# Nanobody variants against a Kocuria MazF family protein

The target is a MazF family transcriptional regulator from Kocuria sp. WN036.

Target sequence: MGGLRLPAEFVRGAVFLADLGGGKRPWIVVSNNHRNRSLDNVAAVKVTTTAKYTSLATVVTLPEGECISGYVRCDSLTMIYKDEFDRHLGGLGRQTMAEVAEGLKAALSLS

Starting nanobody, numbered sequentially along the chain: DVQLQASGGGSVQAGGSLRLSCVASQNVSSFSSVGWYRQVPGSQRERVALIRGDDLIYAGSVEGRFTISRDNAKNSIYLQMNNLKPEDSAVYYCRAVRYSFYWGQGTQVTVSS

This is the structural model for those sequences.
């Protein structure tokens, strides 16, 4: 028995458009869901279309089949108010979010 | 489910005033933020004014002319629009934010020169 998935919520792996001063870009929510439900902001990382620095451990290439294409800059970790998000673009798959988690570990020197 | 009902639009001459209202089906103080957006046909919806906690945030084009407020007892959010200009003509939407985005239906504002 599956449940019906409701429209966009601020959950880990959700992708939103936001313009934080440099134009509208996709952002991926990376904060845990307990925090996401409790606070008025989330932690997120940006997606770029530029294939620079793709050899860095902090850059994740989005695989085909995801709701967006591009390169995740895991070193772009930013606290974003929920009201700064424009619209929901979708959610990233579990395996892709595991790669993003590895990129975040690299960006923050976590083991 | 969160429902928002916007009203108060209409036609006015340049220099006139209108007050928009948005009534929420739930306690307005429970939202992370509430605000007003506007859209002209063929353009992107743009933020006009926002309440986030105790902070009031305005688009530069409306600062000093528009005032956002809320009345928690009436579960209402207001936009007082003074010194209206033809470029303020748009459909105005209220939005609330909590676990998701919640939008009201639009109310048309038309400003004649």
């Amino acid at each position: 028995m599956g449940g019906l998935r409701l429209p966009a919520e601020f959950v880990r792996g959700a992708v939103f458009l936001a313009d934080l001063g440099g134009g509208k870009r996709p952002w991926i929510v990376v904060s845990n869901n307990h925090r996401n439900r409790s606070l008025d902001n989330v932690a997120a990382v940006k997606v770029t279309t530029t294939a620079k620095y793709t050899s860095l451990a902090t850059v994740v290439t989005l695989p085909e089949g995801e709701c967006i294409s591009g390169y995740v800059r895991c070193d772009s970790l930013t606290m974003i108010y929920k009201d700064e998000f424009d619209r929901h673009l979708g959610g990233l798959g579990r395996q892709t979010m595991a790669e993003v988690a590895e990129g975040l570990k690299a960006a923050l020197s976590l083991s | 489910d969160v429902q928002l009902q916007a009203s108060g639009g209409g036609s006015v001459q340049a220099g006139g005033s209108l007050r928009l209202s948005c009534v929420a089906s739930q306690n307005v103080s429970s939202f992370s933020s509430v605000g007003w957006y506007r859209q002209v046909p063929g353009s992107q919806r743009e933020r006009v004014a926002l309440i986030r906690g105790d902070d009031l945030i305005y688009a530069g084009s409306v600062e000093g002319r528009f005032t956002i407020s809320r009345d928690n007892a009436k579960n209402s959010i207001y936009l007082q629009m003074n010194n209206l200009k033809p470029e303020d003509s748009a459909v105005y939407y209220c939005r609330a934010v909590r676990y998701s985005f919640y939008w009201g239906q639009g109310t048309q504002v038309t400003v004649s020169s």

All structures and binding outcomes here come from prediction rather than experiment.

## 1. Position 100

The first variant changes S to R at position 100, in the binder's CDR3. The serine rests against target A8 and hydrogen bonds to its backbone. The result is a large predicted loss, and the starting sequence remains the working design. No reliable complex emerges, so the contacts cannot show why arginine is unfavorable on this background.

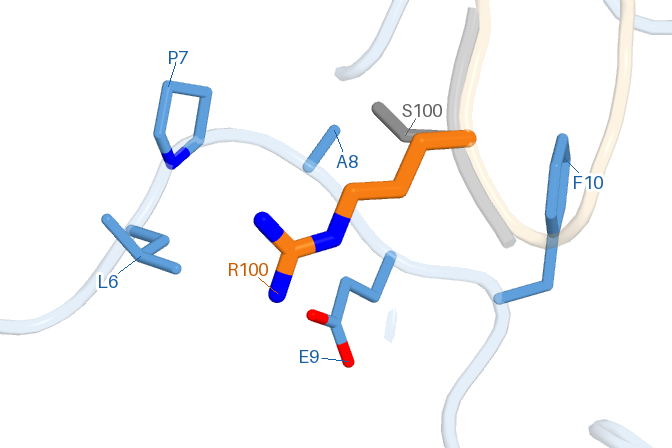
S to R at position 100, overlaid on the earlier pose near target L6 to F10, with the old side chain gray, the new one orange and target residues blue. These views use one predicted model apiece and draw its polar contacts as dashes; only those that persist from model to model count as bonds in the text.

## 2. Position 33

In CDR1, S to F at position 33 replaces a serine that touches and hydrogen bonds to target D83. Computed binding goes down, and the variant is dropped. Its placement is uncertain, but phenylalanine cannot donate that hydrogen bond and probably crowds the aspartate.

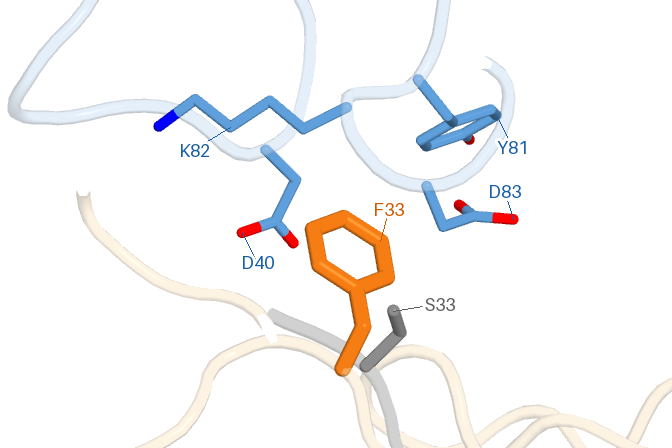
S to F at position 33, with target D40, Y81, K82 and D83.

## 3. Position 52

The next replacement is R to H at position 52, in CDR2, where arginine lies against target Y81 and forms a salt bridge with D83. The modelled interface deteriorates sharply, so the arginine stays. The variant has no dependable binding mode, plausibly because histidine is shorter and mostly uncharged.

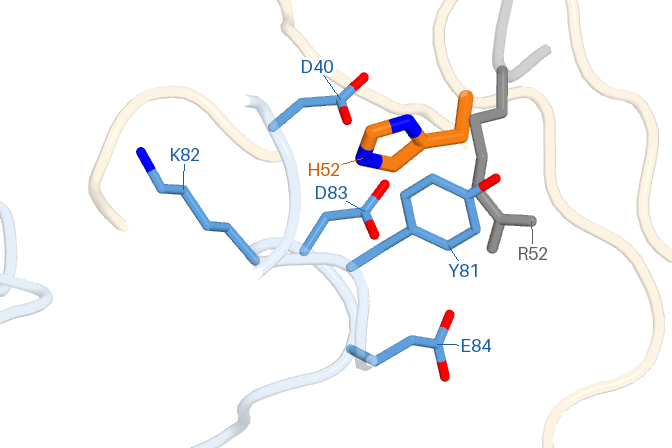
R to H at position 52, with target Y81, D83 and E84.

## 4. Position 32

This variant makes S to F at position 32, a CDR1 site whose serine contacts target D40. It is a better predicted binder and becomes the working design. The ring covers target S38, L39, D40 and K82, while binder F101 gains contact with target R87. The benefit likely comes from burying surface that serine cannot reach.

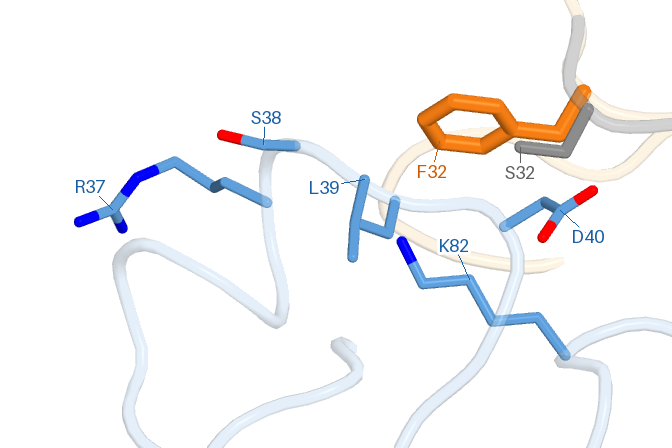
S to F at position 32, with target S38, L39, D40 and K82.

## 5. Position 32

F to L at position 32 exchanges the ring over target S38, L39, D40 and K82 for a branched aliphatic group. A large predicted loss follows, and phenylalanine is kept. The model cannot place this variant reliably. A flat ring may fit the patch better, although that does not explain why the original serine is tolerated.

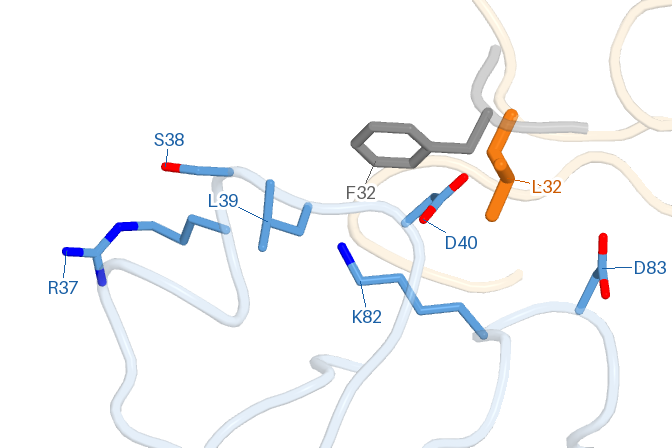
F to L at position 32, with target R37 to D40, K82 and D83.

## 6. Positions 32, 55 and 98

This variant combines F to W at position 32, D to K at position 55 and R to L at position 98. Binder F32 covers target S38, L39, D40 and K82, D55 in CDR2 has no stable partner, and R98 in CDR3 grazes target F10 and K82.

The modelled interface improves, and all three replacements enter the working design. W32 covers the same patch, K55 makes no lasting contact, and L98 only brushes F10. Binder R52 loses a salt bridge to target E84. A broader ring or one less positive charge near K82 could help, but the replacements cannot be credited separately.

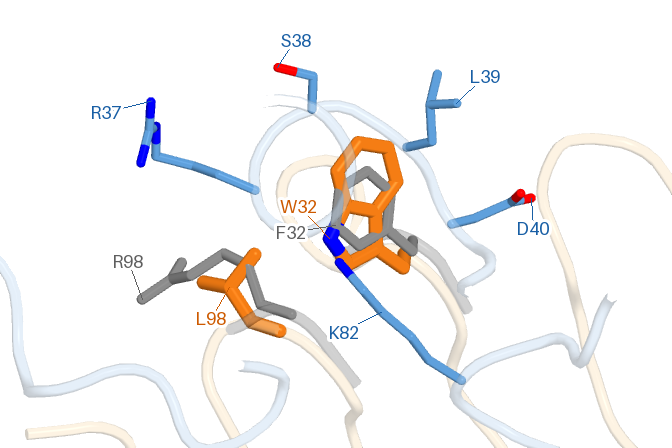
F to W at position 32 and R to L at position 98, with target R37 to D40 and K82.

## 7. Position 52

R to K at position 52 retains a positive charge where the binder meets target Y81 and D83. Computed binding falls steeply, and the replacement is discarded. With no trustworthy pose, the reason is an inference: charge alone seems insufficient, and arginine's flat guanidinium group may be needed to engage both ring and carboxylate.

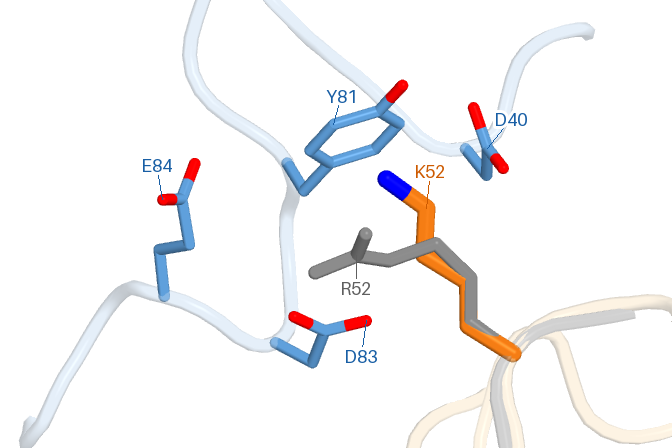
R to K at position 52, overlaid on the earlier pose near target Y81, D83 and E84.

## 8. Position 101

F to Y at position 101 adds a hydroxyl to the CDR3 ring that sits among target F10, F16, F85, D86 and R87. The change is expected to hurt and is not adopted. Tyrosine keeps F10 and F16 and hydrogen bonds to the H88 backbone, but gives up F85, D86 and R87. The new bond apparently does not repay the lost packing.

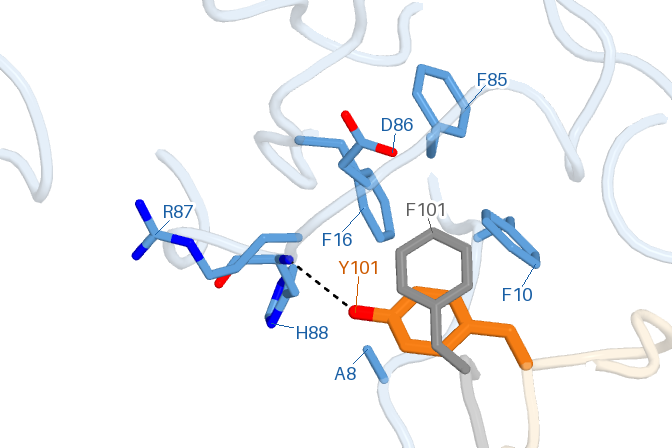
F to Y at position 101, with target F10, F16 and F85 to H88.

## 9. Position 97

V to D at position 97 alters a CDR3 residue nestled against target F10, K82 and D83. The variant is a much poorer predicted binder, so valine stays. No credible complex forms in the model. Aspartate would probably bury a charge against F10 and repel D83.

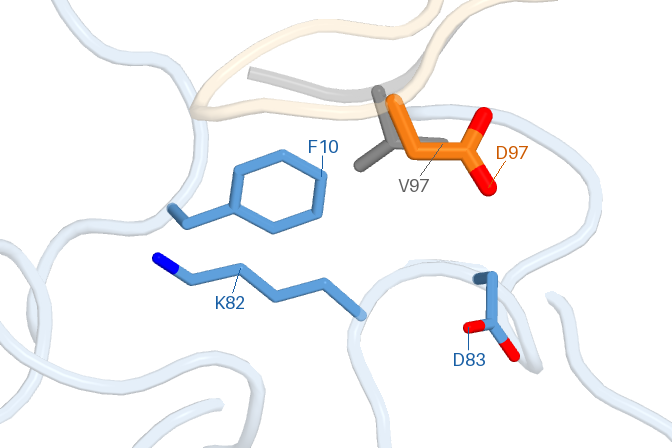
V to D at position 97, overlaid on the earlier pose near target F10, K82 and D83.

## 10. Position 32

W to E at position 32 puts an acid in place of the ring covering target S38, L39, D40 and K82. The modelled interface deteriorates severely, and the working design is unchanged. The binding mode is unresolved, but lost ring packing and repulsion from D40 likely outweigh any attraction to K82.

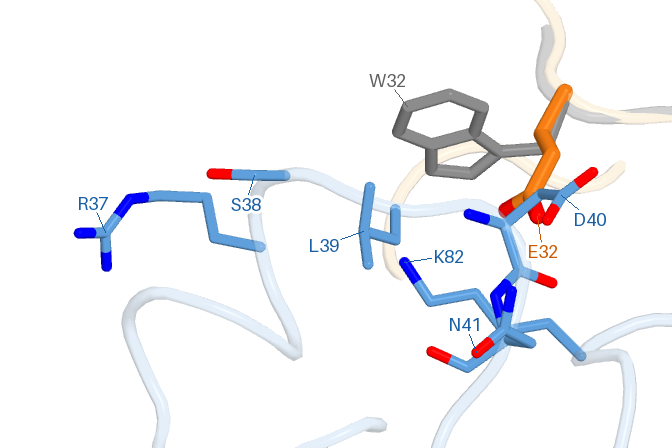
W to E at position 32, overlaid on the earlier pose near target R37 to N41 and K82.

## 11. Position 32

W to Y at position 32 offers a different aromatic group to the same target patch of S38, L39, D40 and K82. Computed binding goes down, and tryptophan is retained. Tyrosine hydrogen bonds to the target R37 backbone and keeps L39, D40 and K82, but leaves S38. Coverage seems to matter more here than an added polar bond.

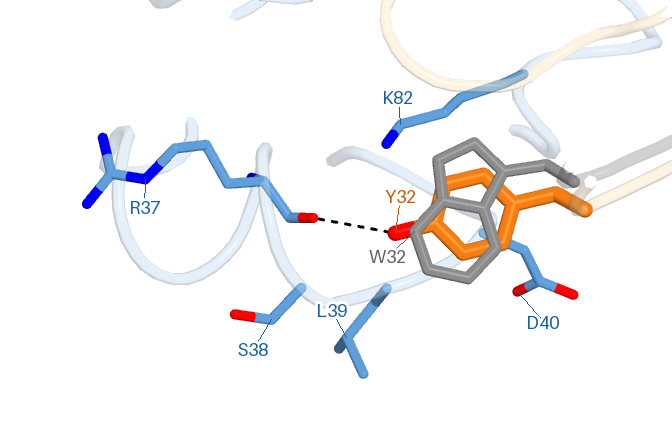
W to Y at position 32, with target R37 to D40 and K82.

## 12. Positions 98, 99 and 100

CDR3 receives L to R at position 98, Y to G at position 99 and S to R at position 100. In the working design, L98 skims target F10 and S100 touches E9. Binder Y99 contacts target R5 and A8, hydrogen bonds to R5, and pairs backbones with E9.

The combination gives a large predicted loss and is set aside. It yields no reliable structure. Glycine may loosen the loop, or neighboring arginines may repel each other, but no single cause is isolated.

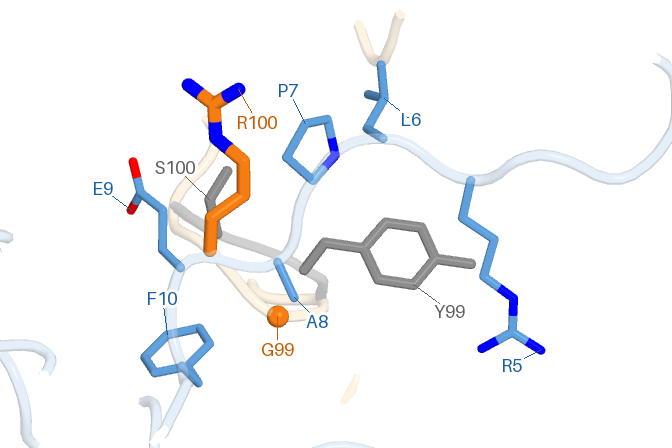
Y to G at position 99 and S to R at position 100, overlaid on the earlier pose near target R5 to F10.

## 13. Position 101

F to W at position 101 enlarges the ring held among target F10, F16, F85, D86 and R87. This is a poorer predicted binder, so phenylalanine remains. Tryptophan preserves those contacts and adds A8, which leaves the decline unexplained. As with tyrosine, the extra bulk may fit the site less comfortably.

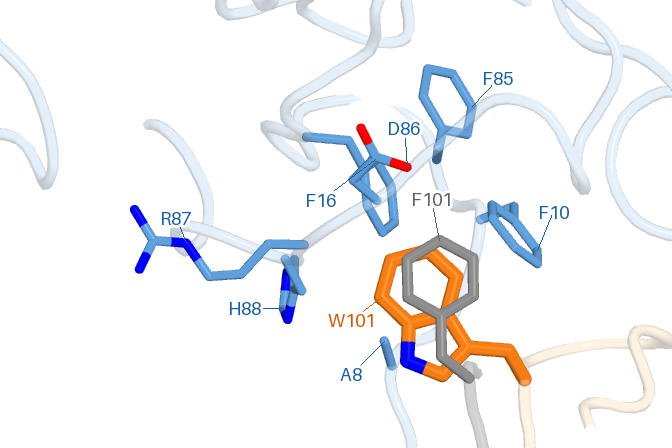
F to W at position 101, with target A8, F10, F16 and F85 to H88.

## 14. Positions 52, 100 and 101

Here R to K at position 52 accompanies S to Y at position 100 and F to W at position 101. The old residues contact, respectively, target Y81 and D83, target E9, and the site around target F10, F16 and F85. Computed binding drops sharply, and none of the replacements is kept. The complex is poorly defined. K52 and W101 are each unfavorable alone, so little can be inferred about Y100.

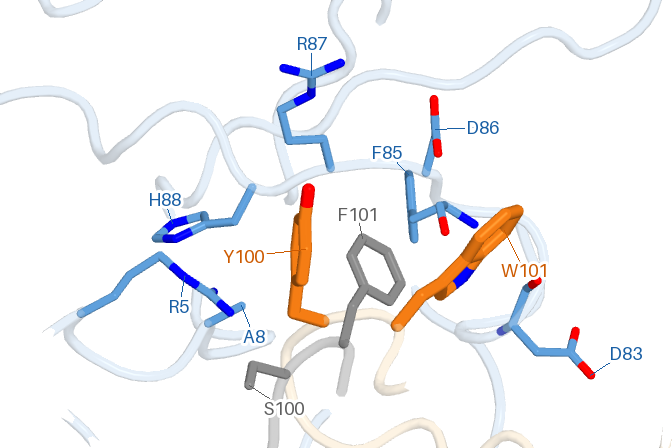
F to W at position 101 and S to Y at position 100, with target R5, A8, D83 and F85 to H88.

## 15. Positions 50, 52 and 97

This variant carries L to Q at position 50, R to F at position 52 and V to I at position 97. All three original residues meet target D83, with R52 also touching Y81 and V97 touching F10 and K82. The set is expected to hurt greatly and is dropped. No pose is well supported. Losing the R52 salt bridge is a plausible cause, though the other replacements may contribute.

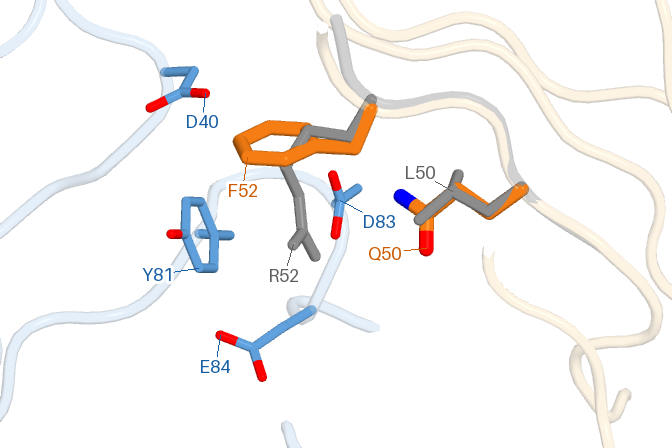
R to F at position 52 and L to Q at position 50, overlaid on the earlier pose near target Y81, D83 and E84.

## 16. Position 100

S to L at position 100 makes the binder residue beside target E9 larger and nonpolar. The predicted loss is large, and serine stays. The model finds no convincing arrangement, perhaps because leucine offers no polar partner to the glutamate or nearby backbone.

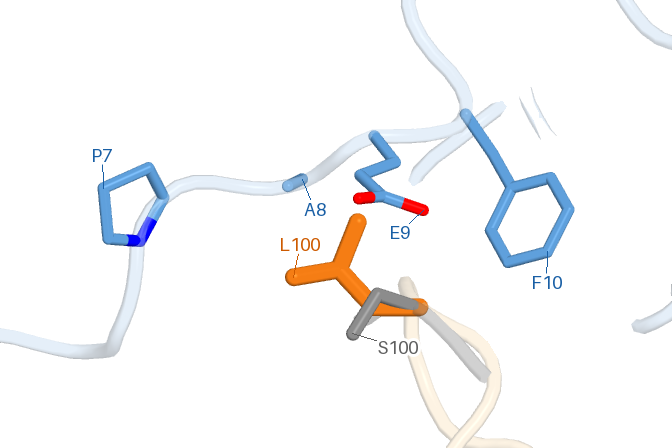
S to L at position 100, overlaid on the earlier pose near target P7 to F10.

## 17. Position 99

Y to R at position 99 removes the ring that contacts target R5 and A8, at a residue that also hydrogen bonds to R5 and the E9 backbone. Computed binding is essentially unchanged, and the working design keeps tyrosine. Arginine loses the side-chain contacts but pairs its backbone with target F10, suggesting that this position works largely through its main chain.

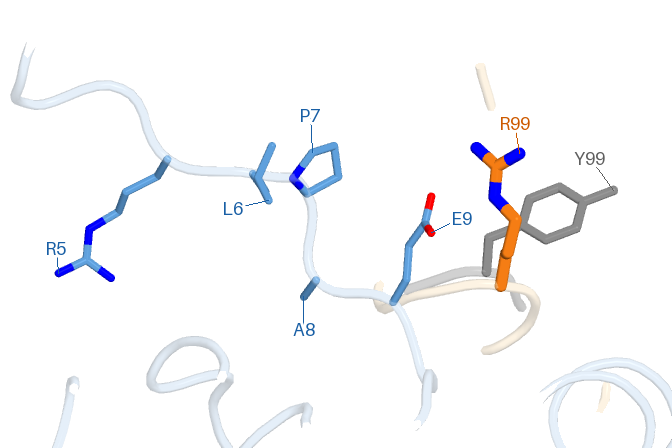
Y to R at position 99, with target R5 to E9.

## 18. Position 100

S to R at position 100 is tested alone again, now with W32, K55 and L98 in the binder and the serine touching target E9. This time there is a predicted gain, and the replacement is adopted.

R100 forms a salt bridge with target E9, lies against L6 and E9, and hydrogen bonds to the P7 backbone. In the framework, binder D1 gains a hydrogen bond to the target L6 backbone, and binder Y37 gains one to target D86. The contact of binder Q44 with target K24 disappears, as does the salt bridge from binder R47 to target D83.

Pairing with E9 probably helps, but only in a suitable context. Variants 1 and 12 both combine R100 with R98, so removing that nearby charge may matter, although this is not tested in isolation.

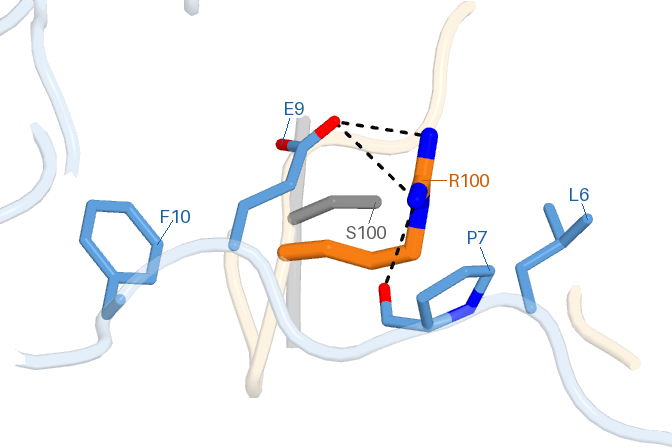
S to R at position 100, with target L6, P7, E9 and F10.

## What the predictions favor

The best design is variant 18, which differs from the start by W32, K55, L98 and R100. It is a far better predicted binder, with a confidently modelled interface.

Final sequence: DVQLQASGGGSVQAGGSLRLSCVASQNVSSFWSVGWYRQVPGSQRERVALIRGDKLIYAGSVEGRFTISRDNAKNSIYLQMNNLKPEDSAVYYCRAVLYRFYWGQGTQVTVSS

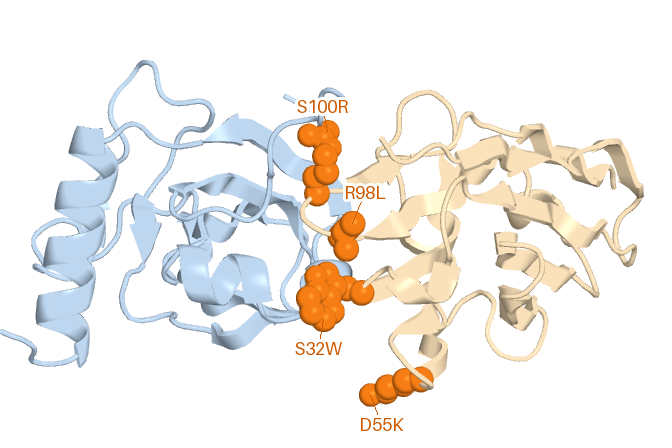
The final complex, with the target pale blue, the binder pale orange and side chains that differ from the start as orange spheres.

The modelled interface centers on target D83, surrounded by binder S33, L50, R52, R95 and V97. The predictions favor a small hydrogen bond donor at position 33, arginine at 52 and a compact nonpolar residue at 97. Binder R95 bonds to the target backbone at D83 and F85, while framework Y37 and R47 engage target D86, though these residues are not varied.

On either side, the models prefer a broad aromatic ring at position 32 over target S38, L39 and D40, and phenylalanine at 101 against target F10, F16 and F85. Position 99 pairs backbones with the target's N-terminal loop and accepts tyrosine or arginine. Arginine at 100 suits target E9 on the background containing W32, K55 and L98.

The predictions argue against bulk at position 33, histidine or lysine at 52, an acid at 32 or 97, leucine at 32 or 100, and a larger ring at 101. They also disfavor tyrosine in place of W32 or F101, where it gains a hydrogen bond but gives up packing.